Side-chain swaps in an antibody Fv against a VOC family protein

The target was a VOC family protein from Gammaproteobacteria: MSVTSGVQHIGLSVSNLEESAEFFIKVLGWEEIKRREDYPAIFVKDDALTITLWKTQTEEPVKFDRKLNIGLHHLALRVKSKEALFQLVDVLKANKIEIEFEPTLIREGPSMHMMCYEPSGIRIEFYYPG

The starting binder was an antibody Fv: VH: QVQLQESGPGLVKPSETLSLTCTVSGFSPHPSSDHWVRQAPGKGLEWLGVIYSSGSTIYNTPFTSRLTISVDTSKNQFSLKLSSVTAADTAVYYCARSEDDVIVHWGQGTLVTVSS VL: EIVLTQSPDFQSVTPKEKVTITCRASQSVEDDLHWYQQKPDQSPKLLIKHASELVSGIPSRFSGSGSGTDFTLTINSLEAEDAATYYCQQDYYVLLTFGQGTKLEIK

The predicted pose of the binder on its target:
């Protein structure tokens, strides 16, 4: 039996705070639960996960780079149906979100996934487990 | 409230293309996808494929080279084309709509006979 | 391909009796197994979704159970109108499959 029981929240440093918050709230339908004006930061949640978004403290932040920077390679968010996964393509395109690849099988399936970049350049995966 | 109606020729000659259209009425505001399913006389149901809102399609393995499913959103229609038909393609063809990955709405079906 | 095998293929039944139909999947489909009823010359109608969830408007004499590979549809007090062919169907995998069907007739 593990000592931990899942993820309480994930903190992300973002260069475009308001746009990154709008990605979760307006594009993905998450709820804003808190703002900090002093950092600044915006906290958002869905039914299962809280993400805390923290503005980078410089105007010249080191960009997200999964190949060069130690840290996050990508963040995977679970999607409830294949239909929801394919509908995200339309929603992401309508909001001009960069899509790395559209829904495809993971090996022979049943899992499917797709990949995009949120407005601050962090790599986000949408994952349908089957 | 969602209703589906198949239309198209009931008789198709061997080697030609079977072409059907499904007209959807009623509004479905949530994620959905549209399917074709067929049933040969006296036999069970056979899933042919699906088209998602993005336009992406998945076809059952035996049909990958012969089947095209497409959508015309301006007319609330999606369609089936099955090329190079034989007598084995004689069946009742159903269009269907799934919600939350579960097929919940079915058309009434249309018999297509493949005969010389 | 995921094969769904139903038992029995055919059953002649007496009204008011309990009827049990089984569906076995060749690999686990978790609870993504649905049951449809098809009366002669009609389209299929969804009865049970996700193994055990009764669809609104379907009589409570219908119930479903199971998970993984073994599933059961039960009709607790058969009515004459329940004479039909019943199909299980899975959508756990991207290629959907149906069972071969179970035909129920009234004695």

Binder residues carry H: for the heavy chain or L: for the light chain, and target residues have no prefix. Numbering is sequential along each chain and follows no antibody scheme. All structures and binding outcomes here were computed, and none was measured in an experiment.

The site comprised a helix bearing K82, E83, F86 and D90, together with nearby residues including P110, M112 and the terminal G130. In the starting model, the three heavy-chain CDR loops gathered around the helix, while CDR-L3 reached K82 and the adjoining surface. Each step altered the best design so far, called the incumbent.

Step 1 made the swap L:D91->Q, and predicted affinity came out far behind that of the starting design. This CDR-L3 aspartate had hydrogen-bonded to K82 through its backbone, and the variant could not be placed reliably on the target. Glutamine has the same backbone, so its extra length or the loss of negative charge near the lysine may have been responsible.

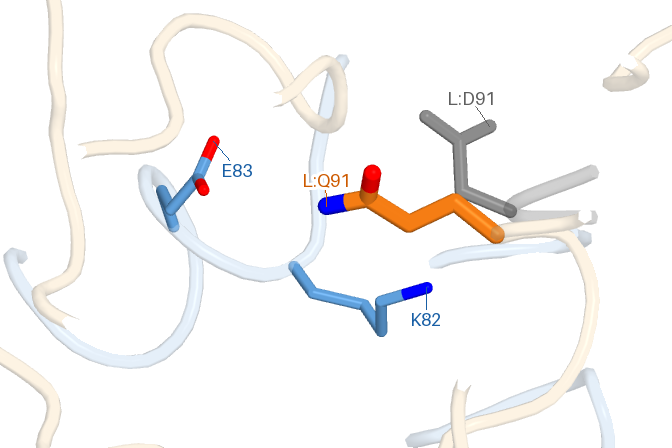
L:D91->Q is shown near K82 and E83, with the old side chain gray, the new one orange and target residues blue. These views use one predicted model apiece and draw its polar contacts as dashes; the text goes by what most predictions agree on, which may be fewer bonds.

Step 2 introduced L:Y92->L, and computed affinity improved over the incumbent. Leucine lay against P110 and G130 just as tyrosine had, so the contacts of this CDR-L3 position did not explain the gain. The swap was kept.

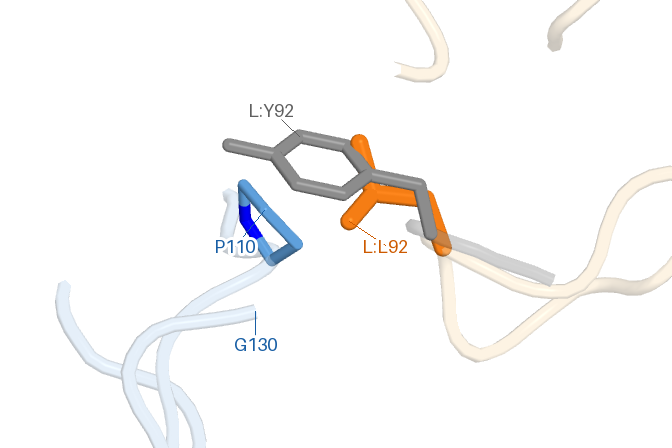
L:Y92->L is shown with P110 and G130.

Step 3, H:I58->Y, gave what was predicted to be a stronger binder than the incumbent. Isoleucine at this CDR-H2 position had made no lasting contact, whereas tyrosine reached F86, plausibly adding favorable packing between aromatic rings. Elsewhere, the L:L92 backbone gained a hydrogen bond to Y128, L:V94 met K82, and the H:S33 backbone lost its bond to E83. This variant became the incumbent.

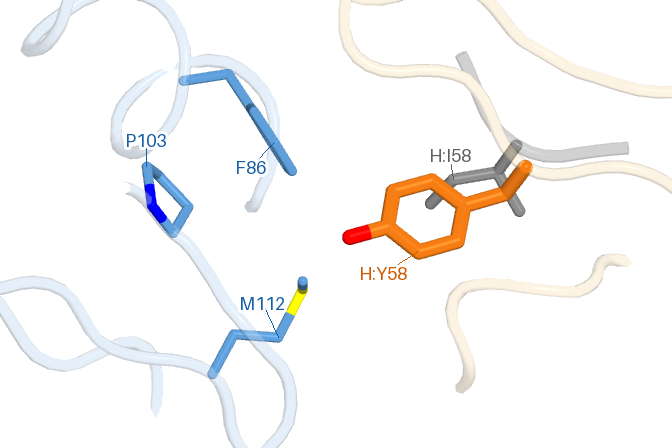
H:I58->Y is shown with F86, P103 and M112.

Step 4 tried H:P31->G + H:Y52->A, and modelled binding dropped steeply. The CDR-H1 proline had rested against E83, A84 and Q87, and the CDR-H2 tyrosine against K82, E83 and F86. With both trimmed, no dependable complex emerged. Lost packing along the helix was a likely cause, but the two effects could not be separated.

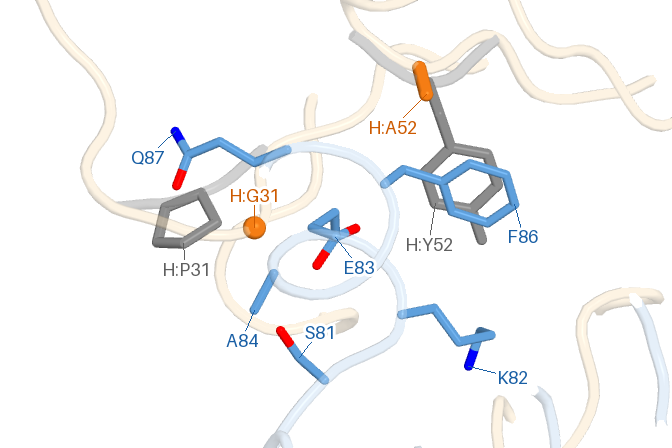
H:P31->G + H:Y52->A is laid onto the earlier pose beside K82, E83, A84, F86 and Q87.

Step 5 made H:P31->R alone, and its predicted affinity fell far behind the incumbent's. The binding geometry became uncertain. Proline is compact and restricts its backbone, so a long, flexible arginine may have disturbed both the loop's shape and its close fit to the helix.

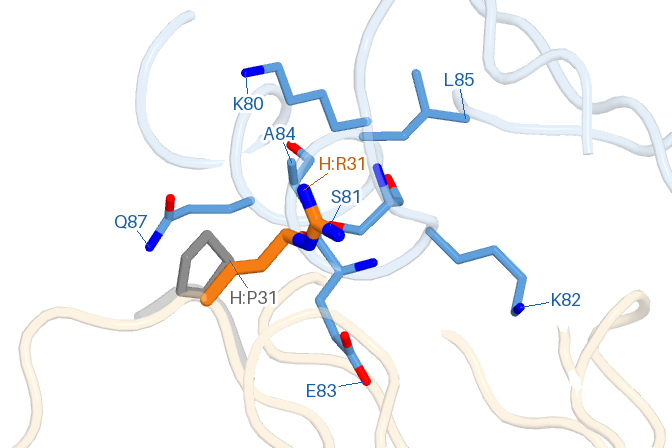
H:P31->R is laid onto the earlier pose near E83, A84 and Q87.

In step 6, H:Y58->F left computed affinity on par with the incumbent. Phenylalanine preserved the contact with F86, suggesting that the ring mattered and the hydroxyl added little. Tyrosine stayed in place.

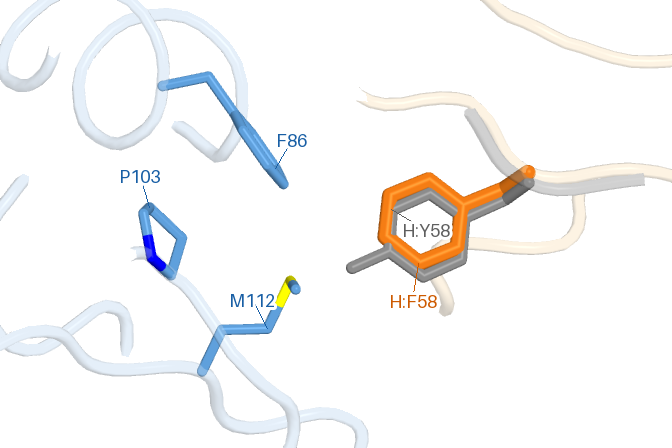
H:Y58->F is shown with F86, P103 and M112.

Step 7, H:Y58->L, was predicted to give a much weaker binder than the incumbent. Leucine made no sustained contact with F86, and added packing between L:V94 and M112 did not compensate. Hydrophobicity alone seemed insufficient without the reach and flat face of a ring.

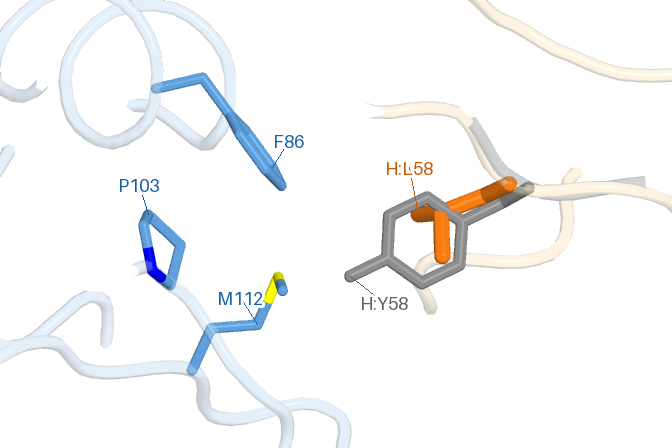
H:Y58->L is shown with F86, P103 and M112.

Step 8 tried H:S33->R, and binding dropped sharply in the model. This CDR-H1 serine had touched E83 and hydrogen-bonded to it, while the variant had no credible bound arrangement. Although arginine can pair with glutamate, there was probably too little room for it here.

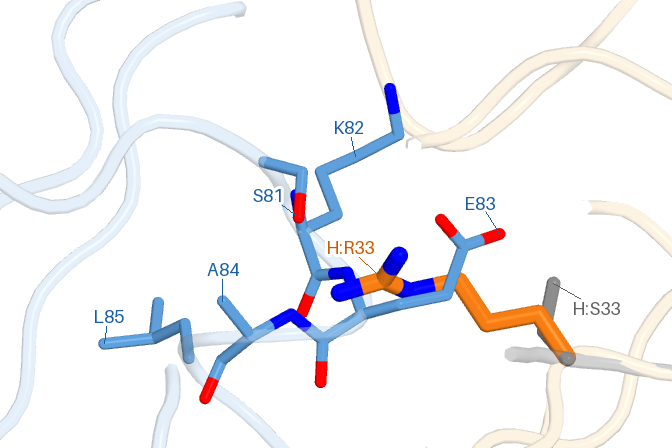
H:S33->R is laid onto the earlier pose near K82, E83 and A84.

With H:Y58->T in step 9, predicted affinity came out far behind the incumbent's. The model could no longer position the Fv with confidence. A short, polar threonine presumably could not span the gap to F86 that tyrosine had filled.

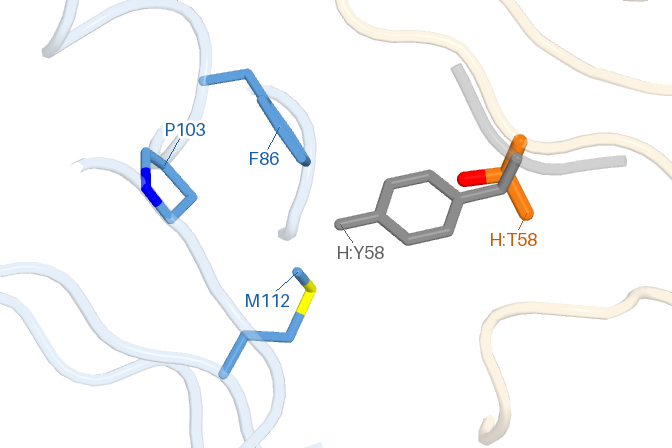
H:Y58->T is shown with F86, P103 and M112.

Step 10 combined H:S32->L + H:Y52->I, and computed affinity declined greatly. The CDR-H1 serine had only grazed E83, while the tyrosine had covered K82, E83 and F86. No trustworthy placement remained. Crowding by leucine, loss of the ring, or both could have been responsible.

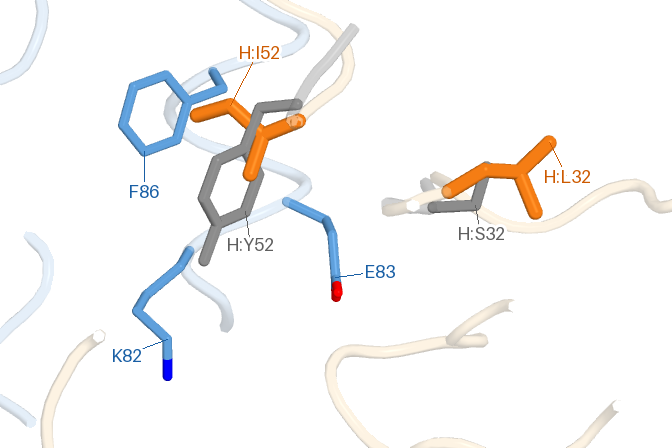
H:S32->L + H:Y52->I is laid onto the earlier pose beside K82, E83 and F86.

Step 11, H:S33->A, yielded a variant expected to bind more strongly than the incumbent. Alanine gave up the hydrogen bond to E83 but still nestled against it, and L:Y93 gained contact with G109. The serine's bond may not have repaid the cost of taking its hydroxyl out of water. Together with the arginine result, this suggested that small size mattered more here than polarity. Alanine was carried forward.

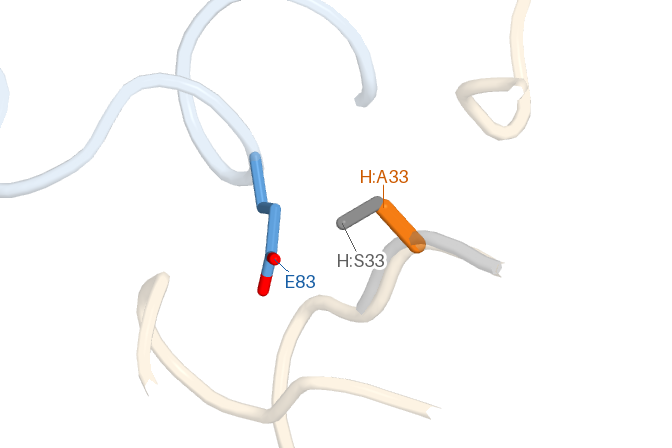
H:S33->A is shown with E83.

Step 12 tried H:S98->F, and modelled binding fell steeply. The CDR-H3 serine had hydrogen-bonded to E83, and the variant found no convincing fit. Phenylalanine cannot supply that bond and probably forced a bulky, nonpolar ring against an already enclosed carboxylate.

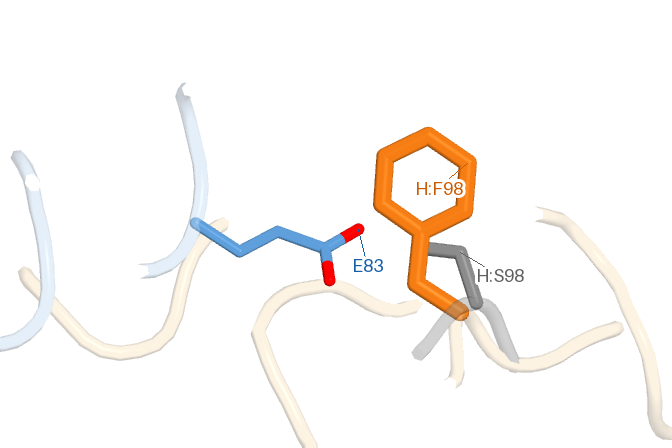
H:S98->F is laid onto the earlier pose beside E83.

Step 13 made L:Y93->I, and predicted affinity came out behind the incumbent's. The CDR-L3 tyrosine had lain across G109 and P110, but isoleucine touched only P110. A broad ring probably covered this glycine-proline stretch better than a branched chain did.

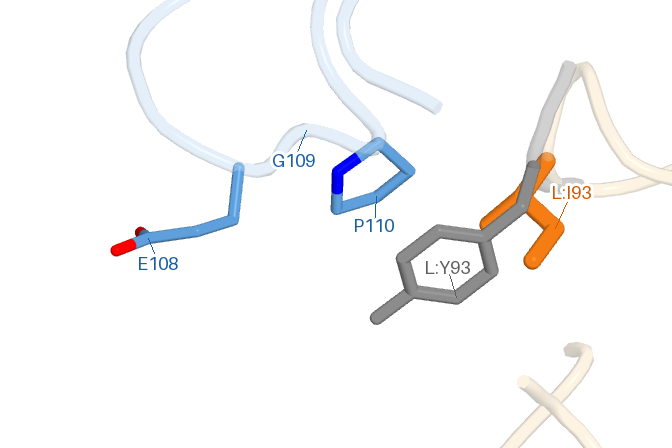
L:Y93->I is shown with E108, G109 and P110.

In step 14, H:Y58->I restored the starting residue, and computed affinity declined relative to the incumbent. Contact with F86 disappeared, in agreement with step 3, and tyrosine was retained. The contacts did not reveal why isoleucine cost less than leucine or threonine had.

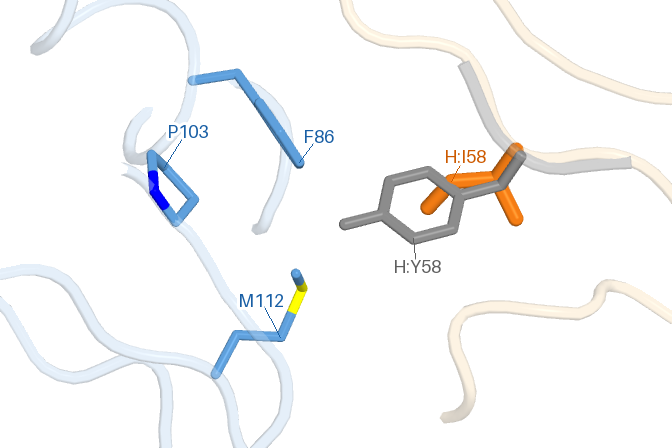
H:Y58->I is shown with F86, P103 and M112.

Step 15, L:E30->K + L:D32->H, was predicted to give a stronger binder than the incumbent. In CDR-L1, the glutamate had only brushed G130, whereas lysine settled against it and hydrogen-bonded to its backbone. The aspartate had skimmed Y128 and G130, and histidine kept only a faint contact with Y128. Elsewhere, H:S54 lost a contact with F86. Replacing two acids may have suited the region around the target's terminal carboxylate. Both swaps were kept, though neither was tested alone and so neither could be credited separately.

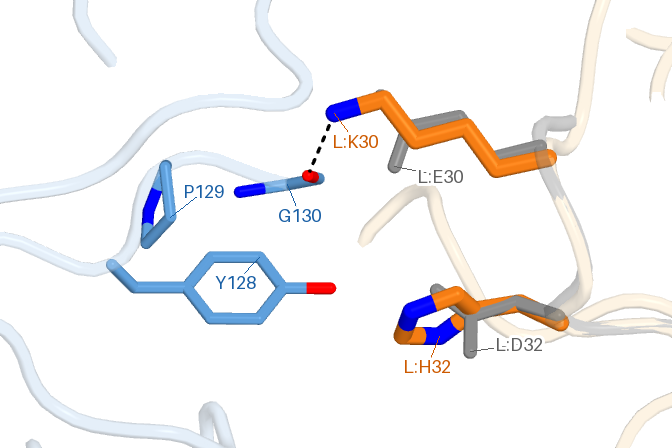
L:E30->K + L:D32->H is shown with Y128, P129 and G130.

The best design overall carried H:S33->A + H:I58->Y + L:E30->K + L:D32->H + L:Y92->L. Its interface was modelled with confidence, and its predicted binding was far better than that of the start.

Its sequence was: VH: QVQLQESGPGLVKPSETLSLTCTVSGFSPHPSADHWVRQAPGKGLEWLGVIYSSGSTYYNTPFTSRLTISVDTSKNQFSLKLSSVTAADTAVYYCARSEDDVIVHWGQGTLVTVSS VL: EIVLTQSPDFQSVTPKEKVTITCRASQSVKDHLHWYQQKPDQSPKLLIKHASELVSGIPSRFSGSGSGTDFTLTINSLEAEDAATYYCQQDLYVLLTFGQGTKLEIK

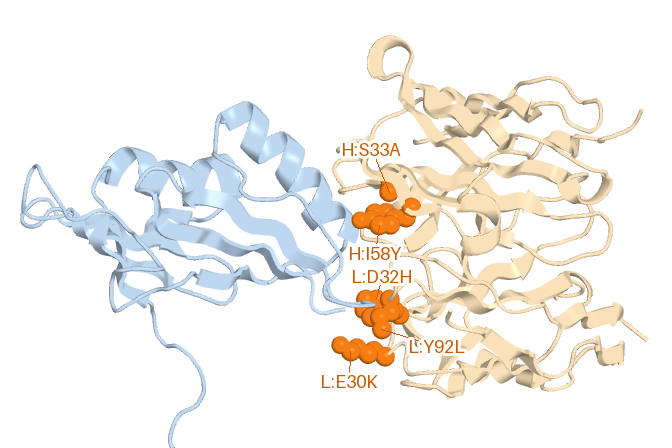
The whole final complex is shown with the target pale blue, the binder pale orange and side chains that differ from the start as orange spheres.

The predictions favored a binder that enclosed K82 and E83 closely. E83 received hydrogen bonds from H:S98 and the backbones of H:D100 and H:D101, with compact H:P31 and H:A33 alongside. K82 formed a salt bridge with H:D101 and a hydrogen bond with the backbone of L:D91, while H:S53 bonded to D90 farther along the helix. H:Y52 spanned K82, E83 and F86, although its importance was tested only in paired swaps.

Around this center, the predictions favored an aromatic ring at H:58 against F86, tyrosine at L:93 across G109 and P110, leucine at L:92, and the pair L:K30 and L:H32 near the target's C terminus. They argued against bulky residues at H:31, H:33 and H:98, against trading the acid at L:91 for glutamine, and against replacing the rings at H:58 and L:93 with smaller, branched side chains.